Changing a minibinder against a Flavobacterium response regulator

Our target is a response regulator from an unclassified Flavobacterium, possibly a single domain of it.

The target sequence: NNIQVDLTAGQIFNVLVVDDNSINQLITKKIIEKYNYKCTVVDSGLAALEMLDTLQFDVILMDINMPVMNGFETTRRIRRKGINTSIIALTAFDKEEISEEAIAAGINDILIKPFAPALLVKTINQLIYKVAEGPLV

The starting binder, our first baseline: MKIKKGLIILNKKEAEKVMELIIEEYPDIKKEITKNKEEYKKILDENPQQIAQWLNFFKDNENFSEELKEYLKENGFLEEEQ

Here is the predicted structure of the unmutated complex.
Amino acid sequence: NNIQVDLTAGQIFNVLVVDDNSINQLITKKIIEKYNYKCTVVDSGLAALEMLDTLQFDVILMDINMPVMNGFETTRRIRRKGINTSIIALTAFDKEEISEEAIAAGINDILIKPFAPALLVKTINQLIYKVAEGPLV
Amino acid sequence: MKIKKGLIILNKKEAEKVMELIIEEYPDIKKEITKNKEEYKKILDENPQQIAQWLNFFKDNENFSEELKEYLKENGFLEEEQ
Repeated sequence: NNIQVDLTAGQIFNVLVVDDNSINQLITKKIIEKYNYKCTVVDSGLAALEMLDTLQFDVILMDINMPVMNGFETTRRIRRKGINTSIIALTAFDKEEISEEAIAAGINDILIKPFAPALLVKTINQLIYKVAEGPLV
Repeated sequence: MKIKKGLIILNKKEAEKVMELIIEEYPDIKKEITKNKEEYKKILDENPQQIAQWLNFFKDNENFSEELKEYLKENGFLEEEQ
């Protein structure tokens, strides 16, 4: 049966992108907005934590390789705040090399660069819809 | 072996050429690269697959110039239904 949430009911989902590279920030924002998500970009793990103190997002795209505070540590701190927003790690590293640390940090899915834009959209939608299915446990 | 499972794979020289063509069409990207030249060079040298990722994003969303389309077709990076 259909999950009980109609995503076409005028809701625009908000994506937080955490990435320290300004070129990638610009390009990723263009893509996310092309697929009709609202996109907010921050340039560090600390900026992400500050944003999450006051704003809610439907999914977080987390670049793992950031200076000062990497995406795993950022994720751990997000989870320690009690924030359960779904987090997709974006990385060039082999999935199996990082899977244990990603799981331990609380990351919900990993996309290995390069990945197709359709896979990114599918992954975002699966995480949004999976939360909406919640009562069937 | 430049398109694998529908994904574009680039070496460094291919990535440089693709980006030269892309920035001619996207002044905002060119501006950002110019402001961040050292970081951009690092990506070209060490992670050309990040540039391939950007091209995969653009492939779905942008009208490419005829020069970029021709370069991609000649080098096996562009499929009609992919």

Every structure and every effect on binding here is computed, and none is measured.

We begin with the binder's Glu32Phe, and in its presence predicted binding appears diminished. The glutamate, in helix 2, hydrogen-bonds to the target's Ser22 and lies against Ile23. The ring adds contact with the target's Leu26 but cannot make that bond, which probably matters more. We keep the baseline.

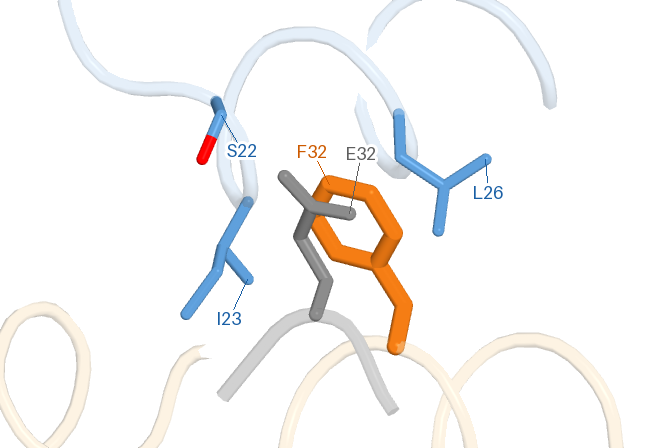
Glu32Phe beside the target's Ser22, Ile23 and Leu26, with the old side chain gray, the new one orange and target residues blue. Each close-up shows one of several predicted models, with close polar atoms joined by dashes; only those that persist from model to model count as bonds in the text.

Introduced into helix 4, Phe57Gln is a large predicted setback. The phenylalanine rests against the target's Ile31, Phe115, Pro117 and Leu120, and with glutamine the binder cannot be placed reliably. This hydrophobic patch seems to need a nonpolar partner.

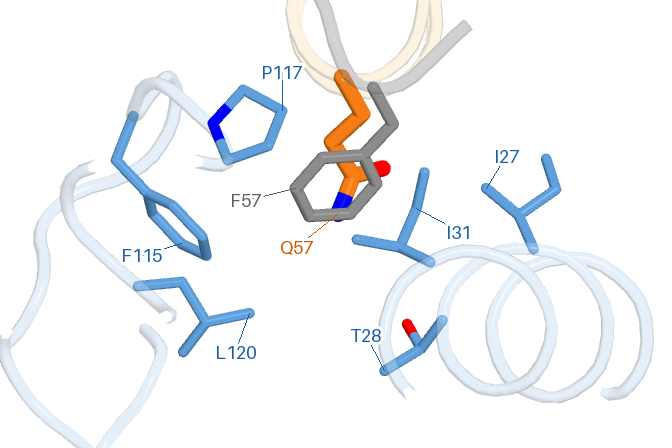
Phe57Gln with the target's Ile27, Thr28, Ile31, Phe115, Pro117 and Leu120.

After Glu39Asp, in helix 3, the modelled binder holds on more tightly than the baseline does. The glutamate only grazes the target's Asn21, whereas aspartate settles against it and hydrogen-bonds to it through the backbone. It also bonds to the target's Ser22, backbone included. The shorter reach apparently suits this polar spot, and the mutant becomes our baseline.

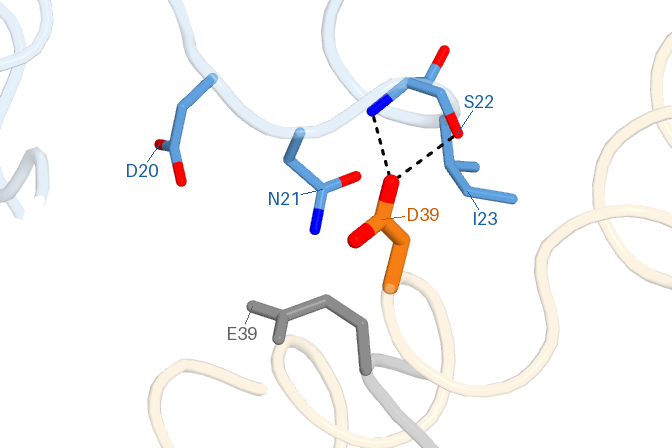
Glu39Asp with the target's Asp20, Asn21, Ser22 and Ile23.

Given Glu32Asp, we would expect weaker binding. Aspartate keeps the hydrogen bond to the target's Ser22 but loses the packing against Ile23 and Leu26, and the binder shifts. Taken with the phenylalanine mutant, this suggests that position 32 needs both length and a polar tip.

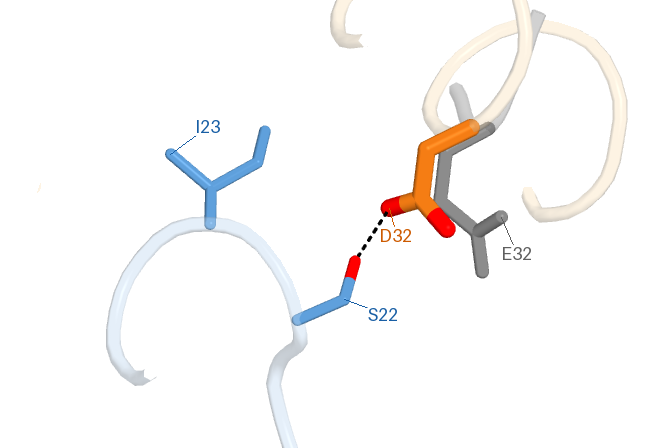
Glu32Asp with the target's Ser22 and Ile23, the old binder overlaid on the new pose.

The Asn56Gln mutant shows essentially unchanged predicted binding. This helix 4 asparagine just brushes the target's Pro114 and Pro117. Glutamine makes fuller contact with Pro117, to no clear benefit, so the baseline stays.

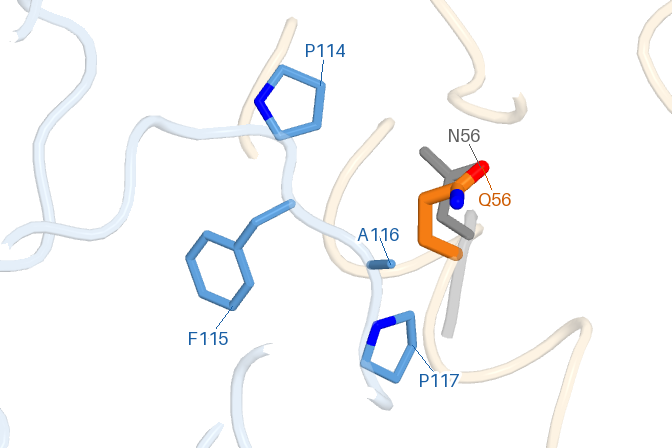
Asn56Gln with the target's Pro114, Phe115, Ala116 and Pro117.

With Asp28Gln in helix 2, computed binding appears diminished. The aspartate forms a salt bridge with the target's Lys30, while neutral glutamine lies against the target's Leu26 instead. The binder's neighbouring Ile29 also loses contacts. The charge pair probably helps seat this helix.

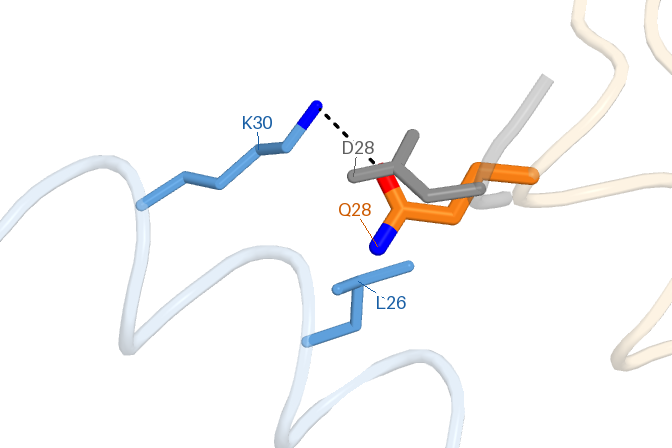
Asp28Gln with the target's Leu26 and Lys30.

Asn56Phe is predicted to be a neutral change. Where asparagine skims the target's prolines, the ring finds no lasting contact. Given the glutamine result too, position 56 looks peripheral, and we leave it alone.

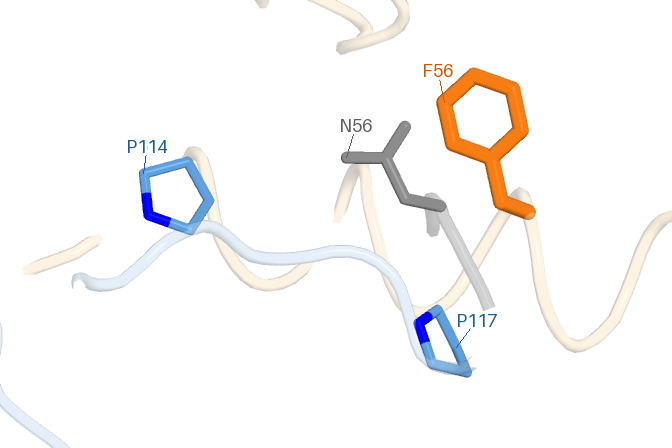
Asn56Phe with the target's Pro114 and Pro117.

After Ile43Val, in helix 3, the modelled binder holds on about as tightly as the baseline. Isoleucine touches the target's Asn21 and Ile23, and the smaller valine hardly reaches Asn21. That packing seems dispensable, but with nothing gained we keep isoleucine.

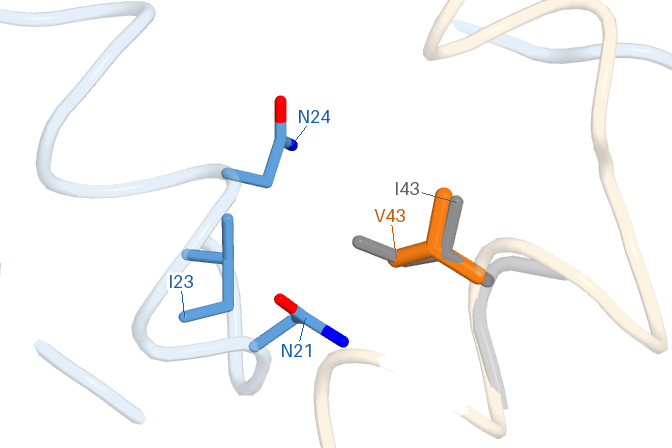
Ile43Val with the target's Asn21, Ile23 and Asn24.

Given Tyr26Leu, in a binder loop, we would expect improved binding. Tyrosine makes only glancing contact with the target's Lys30, leucine has no stable contact, and some interactions elsewhere disappear. The contacts do not explain this gain. The mutant is our new baseline.

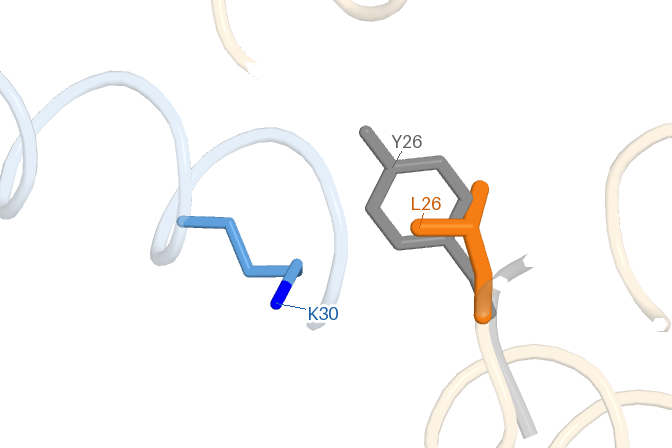
Tyr26Leu with the target's Lys30.

The Ile29Thr mutant shows poorer predicted binding. From helix 2, isoleucine covers the target's Leu26, Ile27 and Lys30, while threonine keeps only Ile27. A smaller, more polar side chain presumably leaves this largely hydrophobic helix face less well covered.

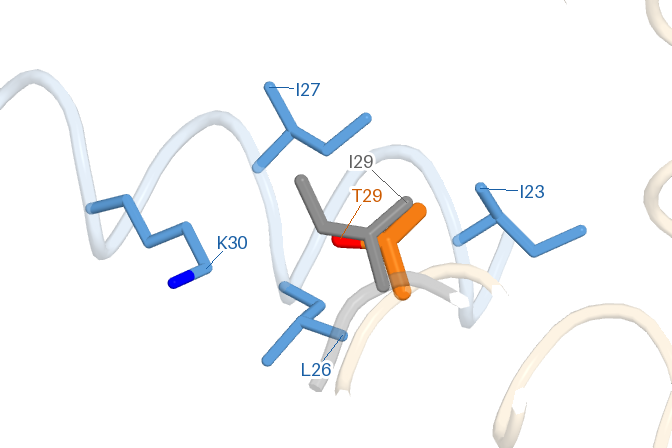
Ile29Thr with the target's Ile23, Leu26, Ile27 and Lys30.

In the presence of Gln49Pro, in helix 4, modelled binding appears weaker. Glutamine is scarcely in contact with the target's Pro114, whereas proline meets Ala92 and Lys113. Farther along the helix, the binder's Asn61 loses the target's Lys34. Proline's rigid backbone may disturb how the helix sits, despite the new contacts.

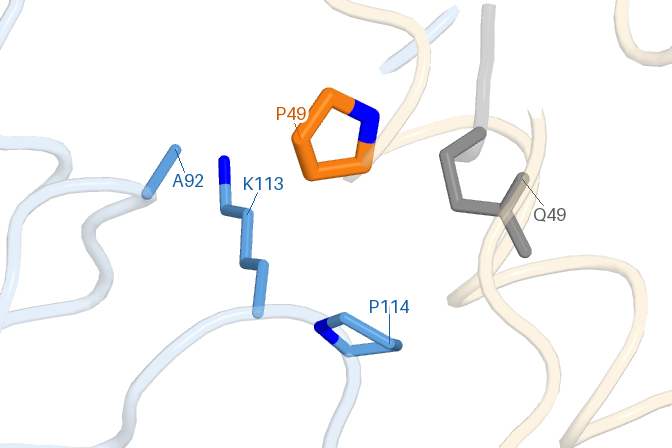
Gln49Pro with the target's Ala92, Lys113 and Pro114.

Introduced into helix 2, Ile33Trp is a major setback for predicted binding. Both side chains touch the target's Ile23, but with tryptophan the binder shifts, and its Asp39 lets go of the target's Asn21. The large ring is probably too bulky for this space.

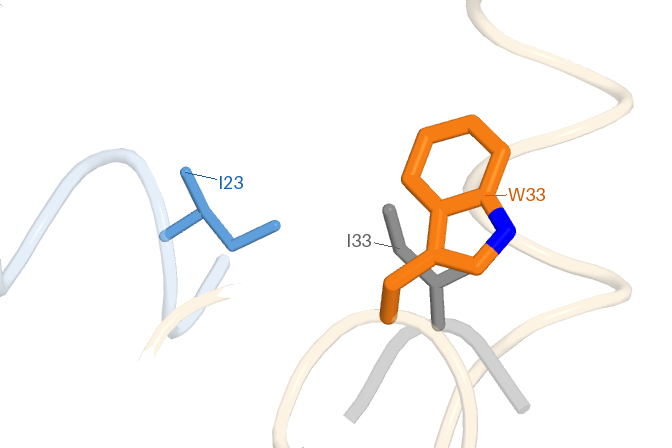
Ile33Trp with the target's Ile23, the old binder overlaid on the new pose.

After Asp39Asn, the binder is predicted to hold on more loosely than the baseline. Asparagine is nearly the same size, yet it loses the hydrogen bonds to the target's Asn21 and Ser22 and only grazes Asn21. Since glutamate also does less well, the site seems to want both a short side chain and a carboxylate, a strong hydrogen-bond acceptor.

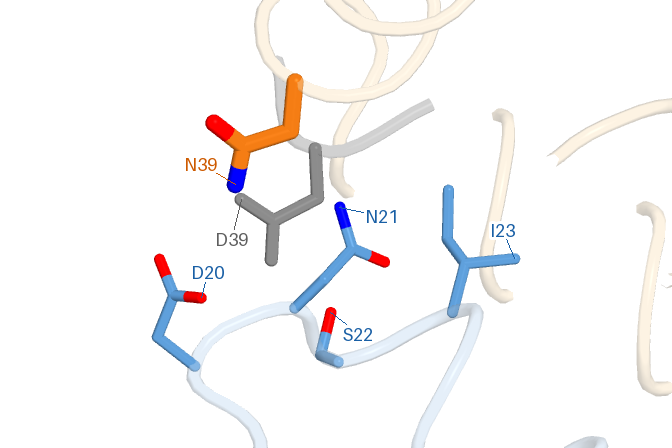
Asp39Asn with the target's Asp20, Asn21, Ser22 and Ile23.

Given Tyr40Asn, in helix 3, we would expect greatly diminished binding. Tyrosine leans against the target's Ile23, while asparagine hydrogen-bonds to Asn21 instead. The binder moves, and its Ile29 and Glu32 lose packing. The ring likely steadies the whole arrangement around Ile23.

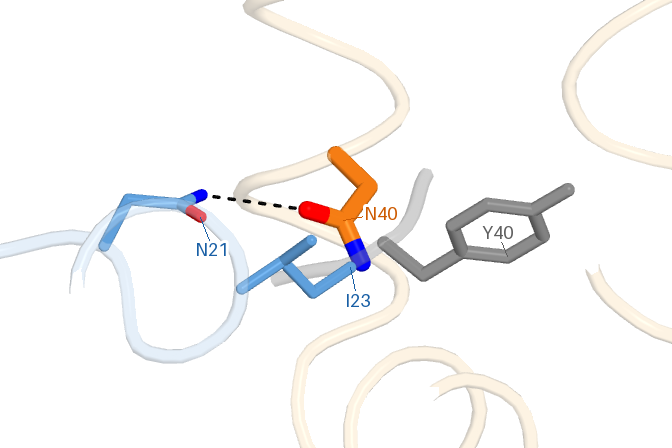
Tyr40Asn with the target's Asn21 and Ile23.

The Gln49Ser mutant shows better predicted binding. Serine sits against the target's Pro114, which glutamine only brushes. The binder's Asn47 and Gln53 gain the target's Lys113 and Ala116 respectively, and its Asn61 hydrogen-bonds to the target's Lys34. A small residue without proline's constraint may let helix 4 settle more snugly. We carry this change forward.

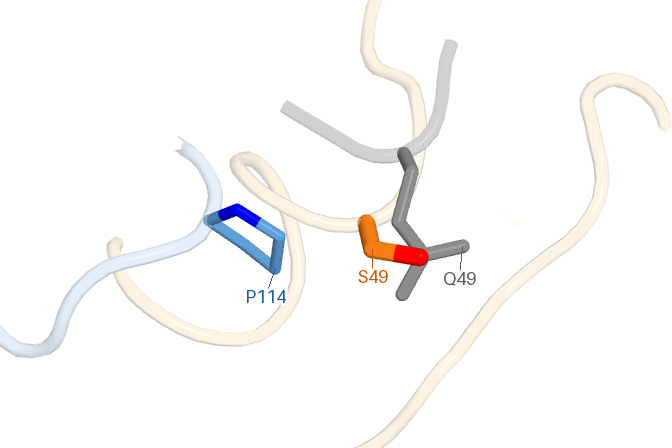
Gln49Ser with the target's Pro114.

With Gln50Leu next door, computed binding appears sharply diminished. Glutamine contacts the target's Pro114 and hydrogen-bonds to the backbone of Phe115. Leucine's side chain cannot make such a bond, and no dependable placement of the binder emerges. The amide looks like an anchor.

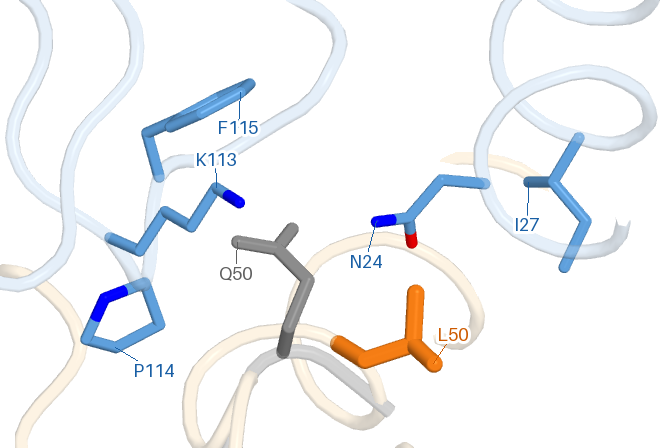
Gln50Leu with the target's Asn24, Ile27, Lys113, Pro114 and Phe115, the mutant overlaid on the earlier pose.

Ile9Met, in strand 2, is a neutral change for predicted binding. Isoleucine has no consistent target contact, and methionine reaches the target's Pro114. Meanwhile the binder's Asn61 loses its hydrogen bond to the target's Lys34, perhaps offsetting that gain. The baseline stands.

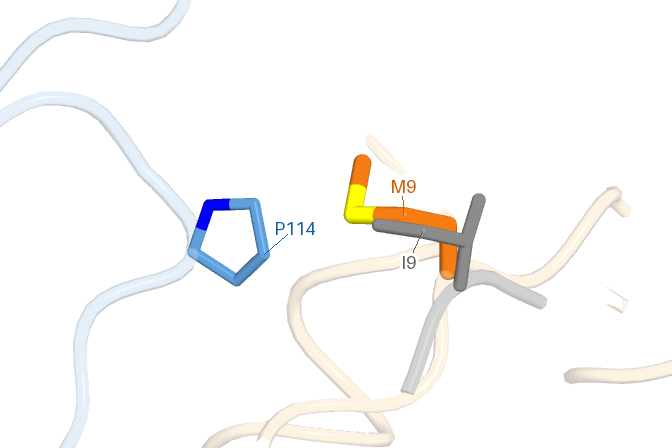
Ile9Met with the target's Pro114.

After Leu7Val, also in strand 2, the modelled binder holds on more loosely than the baseline. Leucine touches the target's Pro114, and valine adds Phe115 and Ala116. However, the binder's Ser49 and Gln50 lose Pro114 as their contacts rearrange, which may outweigh the additions.

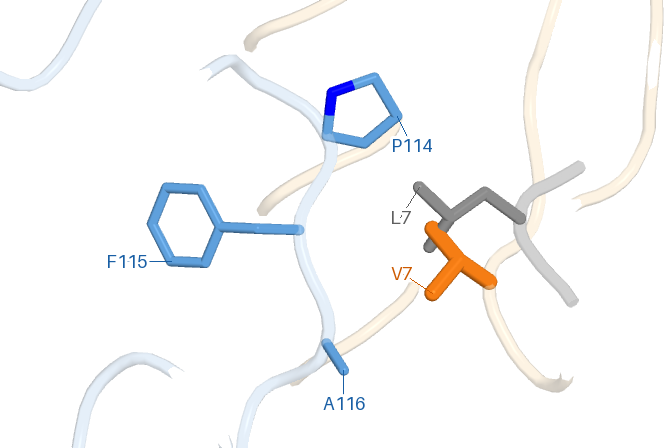
Leu7Val with the target's Pro114, Phe115 and Ala116.

The best design therefore carries Tyr26Leu, Glu39Asp and Gln49Ser. It is predicted to bind far better than the starting binder, and its interface is modelled with confidence.

Its sequence: MKIKKGLIILNKKEAEKVMELIIEELPDIKKEITKNKEDYKKILDENPSQIAQWLNFFKDNENFSEELKEYLKENGFLEEEQ

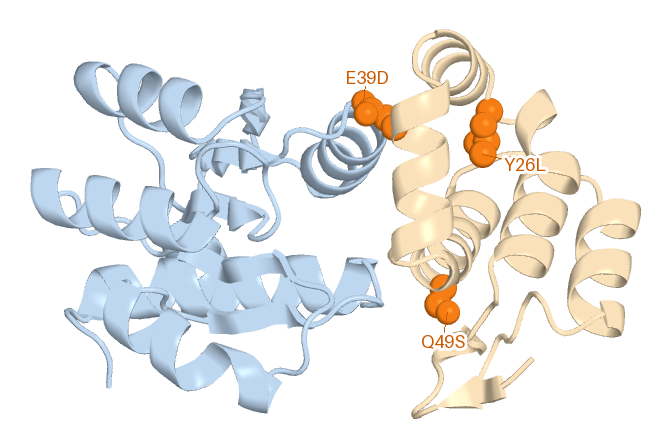
The final complex, with the target pale blue, the binder pale orange and side chains that differ from the start as orange spheres.

So what does this target want? The predictions favor hydrophobic cover along its helix bearing Ile23, Ile27 and Ile31. The binder supplies this with Ile29, a moderately sized Ile33, and the rings of Tyr40 and Phe57. Its Trp54 and Phe58 also lie there, although neither is tested.

Around that cover, the predictions favor precisely placed polar groups. The binder's short, acidic Asp39 meets the target's Asn21 and Ser22, and its longer Glu32 also reaches Ser22. Its Asp28 pairs with the target's Lys30, and its Gln50 bonds to the backbone of the target's Phe115. Serine is preferred at binder position 49, and leucine at 7 and 26, though the benefit at 26 is unexplained. Positions 9, 43 and 56 tolerate the changes tried.

The predictions argue against making the binder's hydrophobic contacts polar, removing its charges at 28 and 39, or replacing its polar residues at 32 and 50 with nonpolar ones. They also disfavor a bulky ring at 33 and proline at 49. Extra contacts alone are a poor guide to a better design.